# Mutating a minibinder against a DUF3782 domain-containing protein

The target was a DUF3782 domain-containing protein from unclassified Synechococcaceae.

Target sequence: MTDEQLNQRFGQLVNAQLRFQEQLGEMGGIVRLSLERHAEHERELDAIRQRQAEQDQRFDVLLEELRYLIRQRLTDGTSEPSN

Starting binder: MSEKEEKKILKKIEKLIKEAEKIKEDIEDEMKKFKKDMKDAKDPKELIKALKELFPKAEKIGKILKKISKLIKKLSK

This is the structural model for those sequences.
Amino acid sequence: MTDEQLNQRFGQLVNAQLRFQEQLGEMGGIVRLSLERHAEHERELDAIRQRQAEQDQRFDVLLEELRYLIRQRLTDGTSEPSN
Amino acid sequence: MSEKEEKKILKKIEKLIKEAEKIKEDIEDEMKKFKKDMKDAKDPKELIKALKELFPKAEKIGKILKKISKLIKKLSK
């Protein structure tokens, strides 16, 4: 390997290392922003899950009322429906 | 320094350069994949995994460059 080849190849590696450190810093920053956005979405999903749990509870109450009204209609109309 | 000693040092430097060049190409390929994965809005957990694999490789190039720098100093003496 000539001195010119050594200088060129070593210089390219030094420049590559400097670029890699800069690029890794940028990539780390992008990932941090992505994690922050993901955390915001997780909070939004938790709020939706909470609202769904509340709606499910309201549906359970509604279903119980409907079951009561259906039983009441079946007993008022006949002693037992013939299927 | 003898011509024989200089040739041994240059041979060692060339071996280290070849090792670092191989790692450089591997890093470049992985960074291209990372940029593609980022554009595809990949899960941040997968992007973190890619970064964790890249840091040791970049550190290894740094260590190899230090070894080469020491050998180049021997050539200058």

All structures and effects on binding were computed rather than measured.

## 1. I17L and I48A

Relative to the starting binder, I17L and I48A strengthened the predicted interaction. Leu17 kept the target's Met1 and Arg9 but let go of Leu13, while Ala48 only grazed target Val31 and Leu35. Binder Lys45, Leu51 and Phe55 gained contacts farther along the target, perhaps because alanine made room, though neither mutation was tested alone. This design became the template.

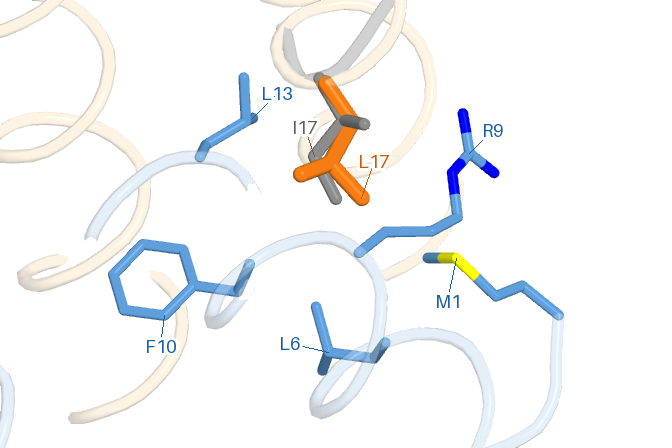
I17L near target Met1, Arg9 and Leu13, with the old binder overlaid on the new pose (old side chain gray, new orange, target residues blue). Each close-up shows one of several predicted models, with close polar atoms joined by dashes; the discussion ignores those that don't recur across predictions.

## 2. E6V and L17V

The E6V/L17V variant was predicted to associate with the target far less readily than the template. Val6 could not maintain the salt bridge to target Arg73, and the shorter Val17 traded target Met1 for Leu13. Binder Glu14 also lost its bridge to target Arg9, so both charge pairing and packing may have suffered.

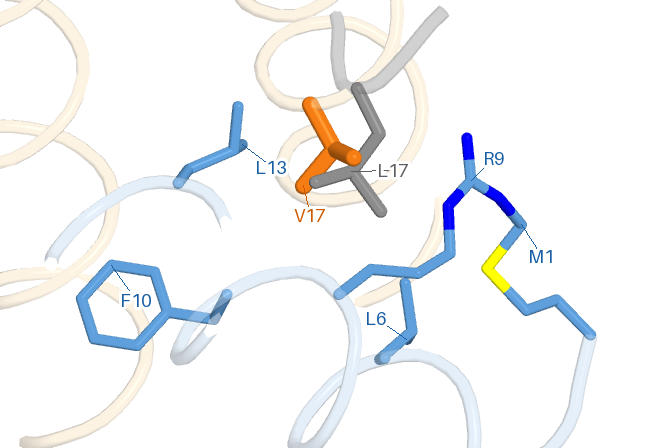
L17V beside target Met1, Arg9 and Leu13.

## 3. E59D and G62M

With E59D and G62M, computed affinity seemed about the same as the template's. Asp59 gave up a marginal contact with target Gln55, while Met62 supplied a side chain to lie against target Gln17. Losses at target His41, Ile48 and Leu66 may have offset that gain, and neither mutation was kept.

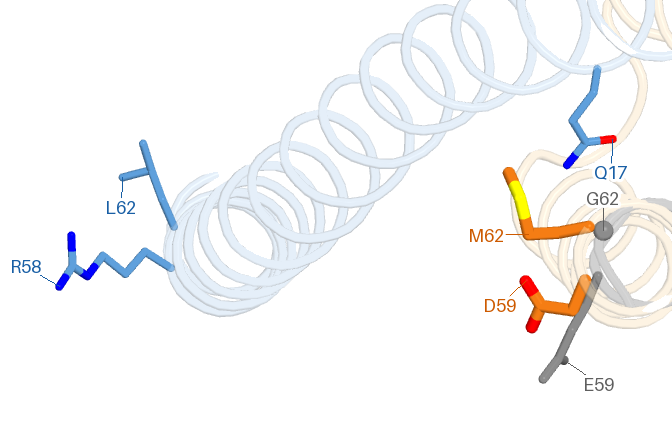
G62M and E59D with target Gln17, Arg58 and Leu62.

## 4. A48K and S69N

The design carrying A48K and S69N fell far below the template in predicted binding. The binder shifted, bringing Lys48 against target Met1 and taking Asn69 away from target Leu66. A long, charged side chain may have fitted poorly in alanine's place beside target Val31 and Leu35.

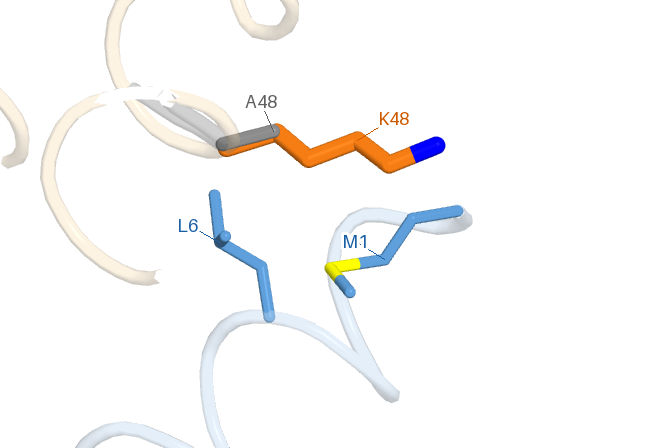
A48K near target Met1 and Leu6, with the old binder overlaid on the new pose.

## 5. K18D and K52N

Compared with the template, K18D and K52N made the modelled interaction much weaker, and no reliable binding arrangement emerged. Binder Lys18 had brushed target Arg9, and Lys52 had rested on target Glu44. Those modest contacts hardly explained the loss, although aspartate and asparagine both favor helices less than lysine does.

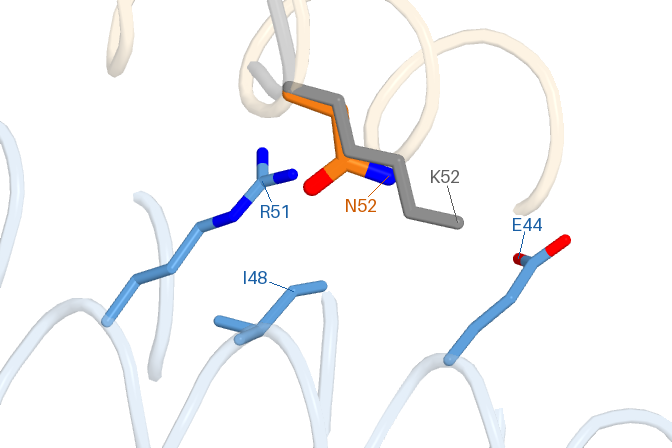
K52N overlaid on the template's pose, near target Glu44, Ile48 and Arg51.

## 6. I13F, L17H and A58V

The I13F/L17H/A58V variant was expected to bind far less readily than the template, and its placement was uncertain. Binder Ile13 and Leu17 had both touched target Met1, and Ala58 had made a backbone hydrogen bond to target Gln17. Added rings or branching could have crowded either site.

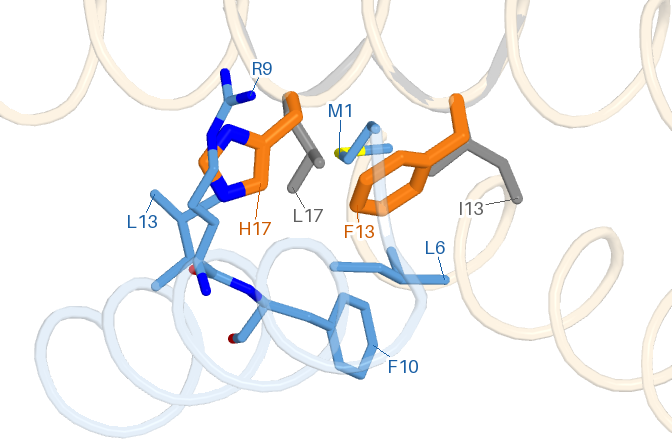
L17H and I13F overlaid on the template's pose, near target Met1, Leu6 and Arg9.

## 7. E6K, F34M and I61P

E6K, F34M and I61P apparently left predicted affinity at the template's level, and were not retained. Met34 still met target Met27, whereas Pro61 lost target Phe20, a surprisingly tolerated change given proline's tendency to break helices. Lys6 gave up the bridge to target Arg73, suggesting that this loss alone did not explain design 2.

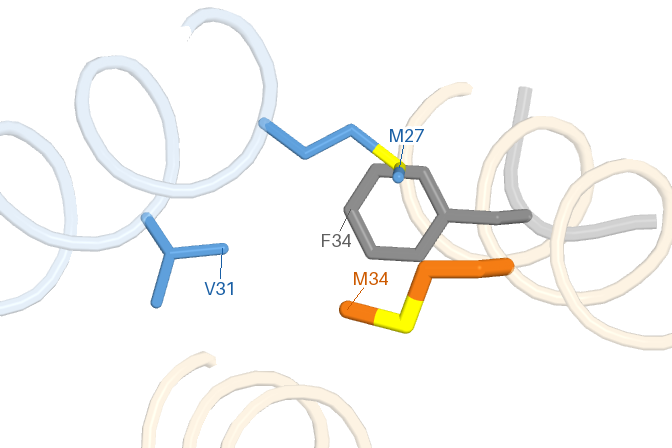
F34M beside target Met27 and Val31.

## 8. L17W, L54V and L65F

With L17W, L54V and L65F, the binder greatly underperformed the template in prediction and could not be placed reliably. The leucines had covered target Met1 and Arg9 (position 17), Leu24 (54), and Phe10, Leu13 and Val14 (65). All the replacements were hydrophobic, so shape probably mattered as well as greasiness.

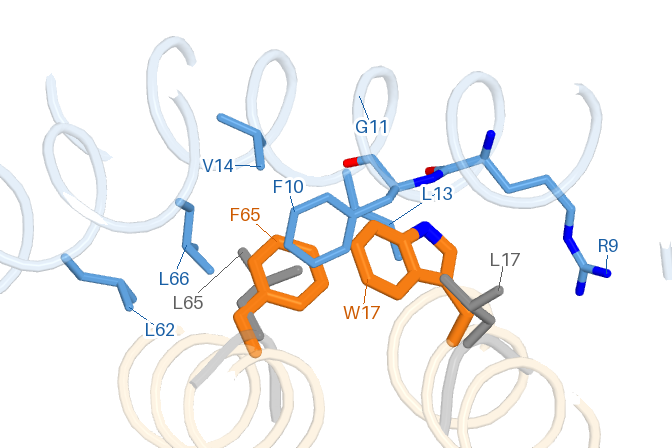
L65F and L17W overlaid on the template's pose, near target Arg9, Phe10, Leu13 and Val14.

## 9. I27F, E28Q and S76E

Relative to the template, I27F, E28Q and S76E sharply weakened the computed interaction. The binder docked differently: Phe27 and Gln28 left target Phe20 for the region around Gln17, and Glu76 found no lasting partner. Neutral Gln28 could not keep the salt bridge to target Arg19, which may have helped set the register.

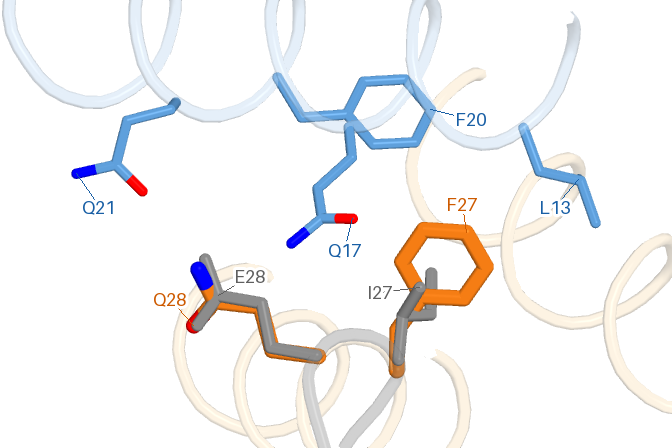
E28Q and I27F near target Leu13, Gln17 and Phe20, with the old binder overlaid on the new pose.

## 10. L10I, K24W and L65F

The target was predicted to engage the L10I/K24W/L65F variant far less readily than the template, with no convincing pose. Binder Leu10 had only skimmed target Met1, but Lys24 had stretched across target Leu13, Ala16 and Phe20. Sharing L65F with design 8 made that ring a suspect, without isolating it.

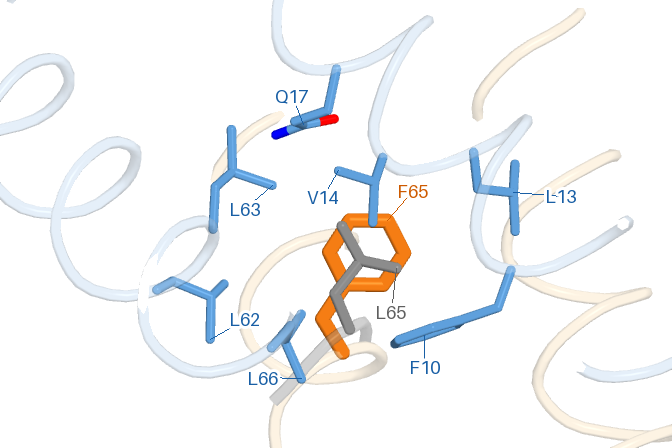
L65F among target Phe10, Leu13, Val14 and Gln17.

## 11. L17R, F34I and K66A

For L17R, F34I and K66A, modelled affinity appeared much lower than the template's. In a displaced pose, Arg17 hydrogen-bonded to the backbone of target Leu24, Ile34 met target Phe10, and Ala66 lost target Leu62. Binder Glu21 also parted from target Arg9. Arginine at 17 may have been unwelcome beside that same positive residue.

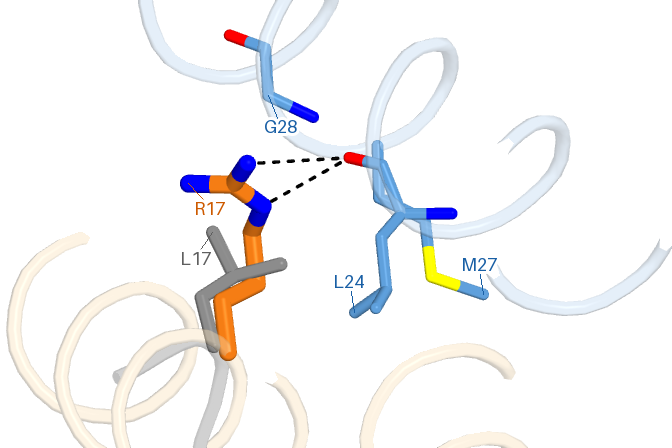
L17R near target Leu24, Met27 and Gly28, with the old binder overlaid on the new pose.

## 12. M31A and A58S

The M31A/A58S design performed like the template in predicted binding and was set aside. Ala31 surrendered methionine's packing against target Phe20, Gln23 and Leu24. Ser58 kept the backbone bond to target Gln17 and added a hydrogen bond to Gln21, possibly in compensation.

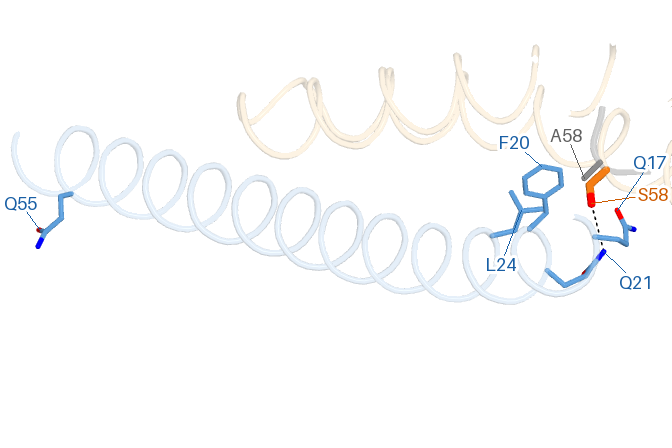
A58S beside target Gln17, Phe20 and Gln21.

## 13. F34Y and E59M

Against the template, F34Y and E59M made the predicted interaction weaker. Tyr34 lost hold of target Met27, and Met59 scarcely reached target Arg51 and Gln55. Binder Met38 and Pro44 also came away from target Ile30 and Leu35, suggesting that the added hydroxyl suited this nonpolar stretch poorly.

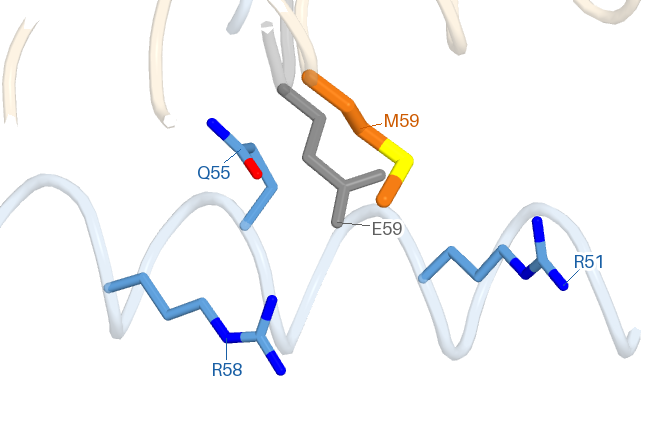
E59M near target Arg51, Gln55 and Arg58.

## 14. K52E and I68V

The K52E/I68V variant was modelled to associate about as readily as the template, which stayed in place. Glu52 left target Glu44 to form a salt bridge with Arg51, and Val68 still reached target Phe10. Lost packing at target Ile48, Leu66 and Arg73 may have cancelled any benefit.

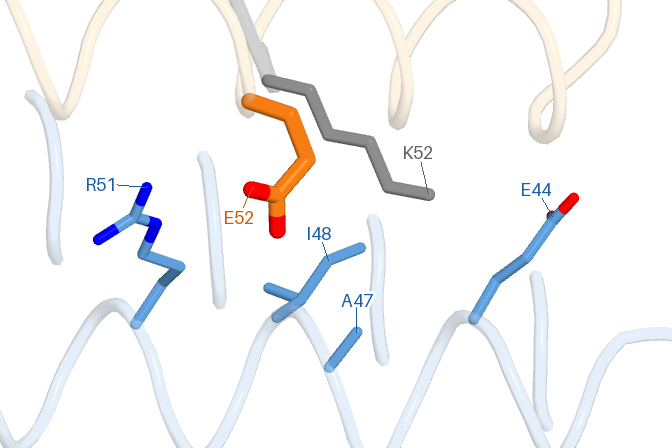
K52E with target Glu44, Ile48 and Arg51.

## 15. K24W, P44I and L75Y

With K24W, P44I and L75Y, predicted affinity seemed lower than the template's. Ile44 added target Val31, and Tyr75 exchanged target Arg73 for a hydrogen bond to Asp3. However, Trp24 lost target Leu13, and neighboring Glu28 lost target Arg19 and Phe20. The bulky indole may have disturbed the middle of the interface.

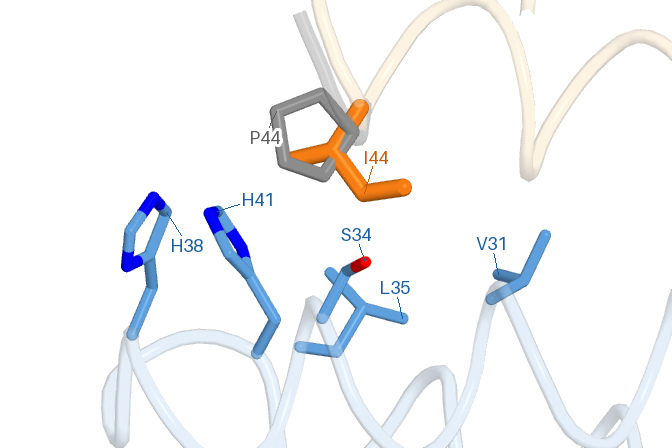
P44I beside target Val31, Ser34 and Leu35.

## 16. E21M and L47V

The E21M/L47V design trailed the template by a wide margin in computed binding, with no dependable pose. Binder Leu47 had made only glancing contact with target Val31, whereas Glu21 had paired with target Arg9 and leaned on Leu13. Removing that salt bridge was the likelier cause.

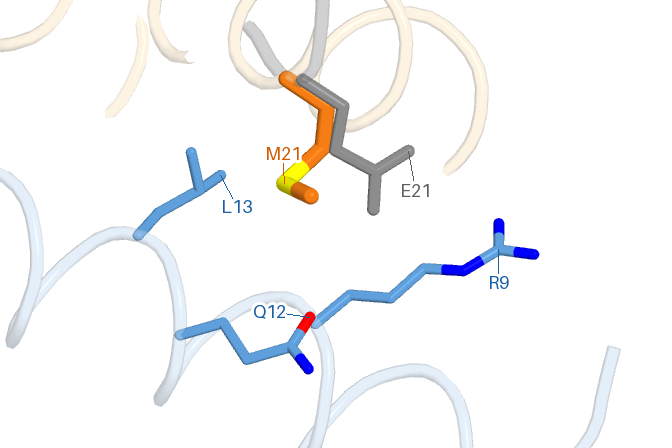
E21M near target Arg9, Gln12 and Leu13.

## 17. L10K, L51W and I72F

Relative to the template, L10K, L51W and I72F made the predicted interaction stronger, and all were kept. Where leucine had grazed target Met1, Lys10 formed a salt bridge with target Asp3 and lay against Leu6. Trp51 retained target Met27 and Val31, left Ile48, covered Gly28 and hydrogen-bonded to the Leu24 backbone; glycine's lack of a side chain plausibly made room for the ring. Phe72 extended from target Leu6 to Asn7 and Phe10. The individual contributions could not be separated.

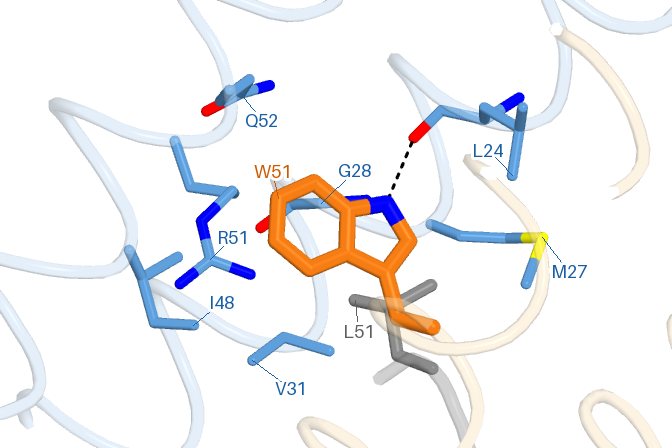
L51W beside target Leu24, Met27, Gly28 and Val31.

## What the predictions favored

Design 17 was the best overall, improving on the start in predicted binding with L10K, I17L, I48A, L51W and I72F.

Final binder: MSEKEEKKIKKKIEKLLKEAEKIKEDIEDEMKKFKKDMKDAKDPKELAKAWKELFPKAEKIGKILKKISKLFKKLSK

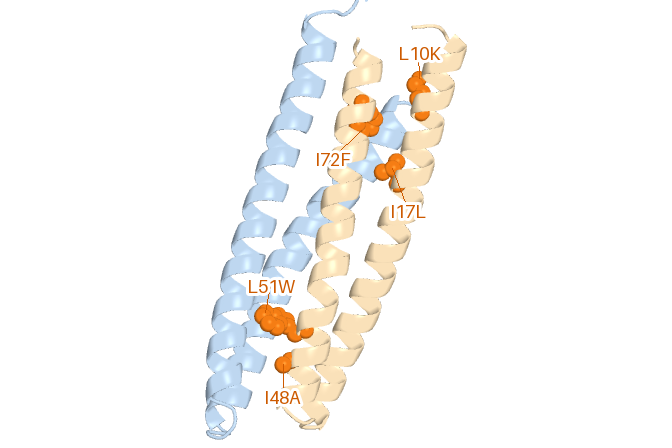
The final complex, with the target pale blue, the binder pale orange and side chains that differ from the start as orange spheres.

The predictions favored two binder helices covering the target's hydrophobic stripe from Leu6 to Leu35. Binder Leu17, Leu65 and Phe72 surrounded target Phe10; Lys24, Ile27, Met31 and Ile61 gathered around target Phe20; and Phe34, Trp51 and Leu54 met target Met27. The preferred combination had leucine at binder positions 17 and 65, a small residue at 48, aromatics at 51 and 72, and a nonpolar side chain at 34. Complementary charges flanked this stripe, with binder Lys10, Glu21 and Glu28 pairing with target Asp3, Arg9 and Arg19, respectively.

The predictions disfavored designs that neutralized binder Glu21 or Glu28, put valine, arginine or a ring at 17, or carried Trp24, Tyr34, Lys48, Phe65 or the Asp18/Asn52 pair. Positions 31, 61 and 68 appeared more forgiving. Because every design combined mutations, each single-position preference remained an inference.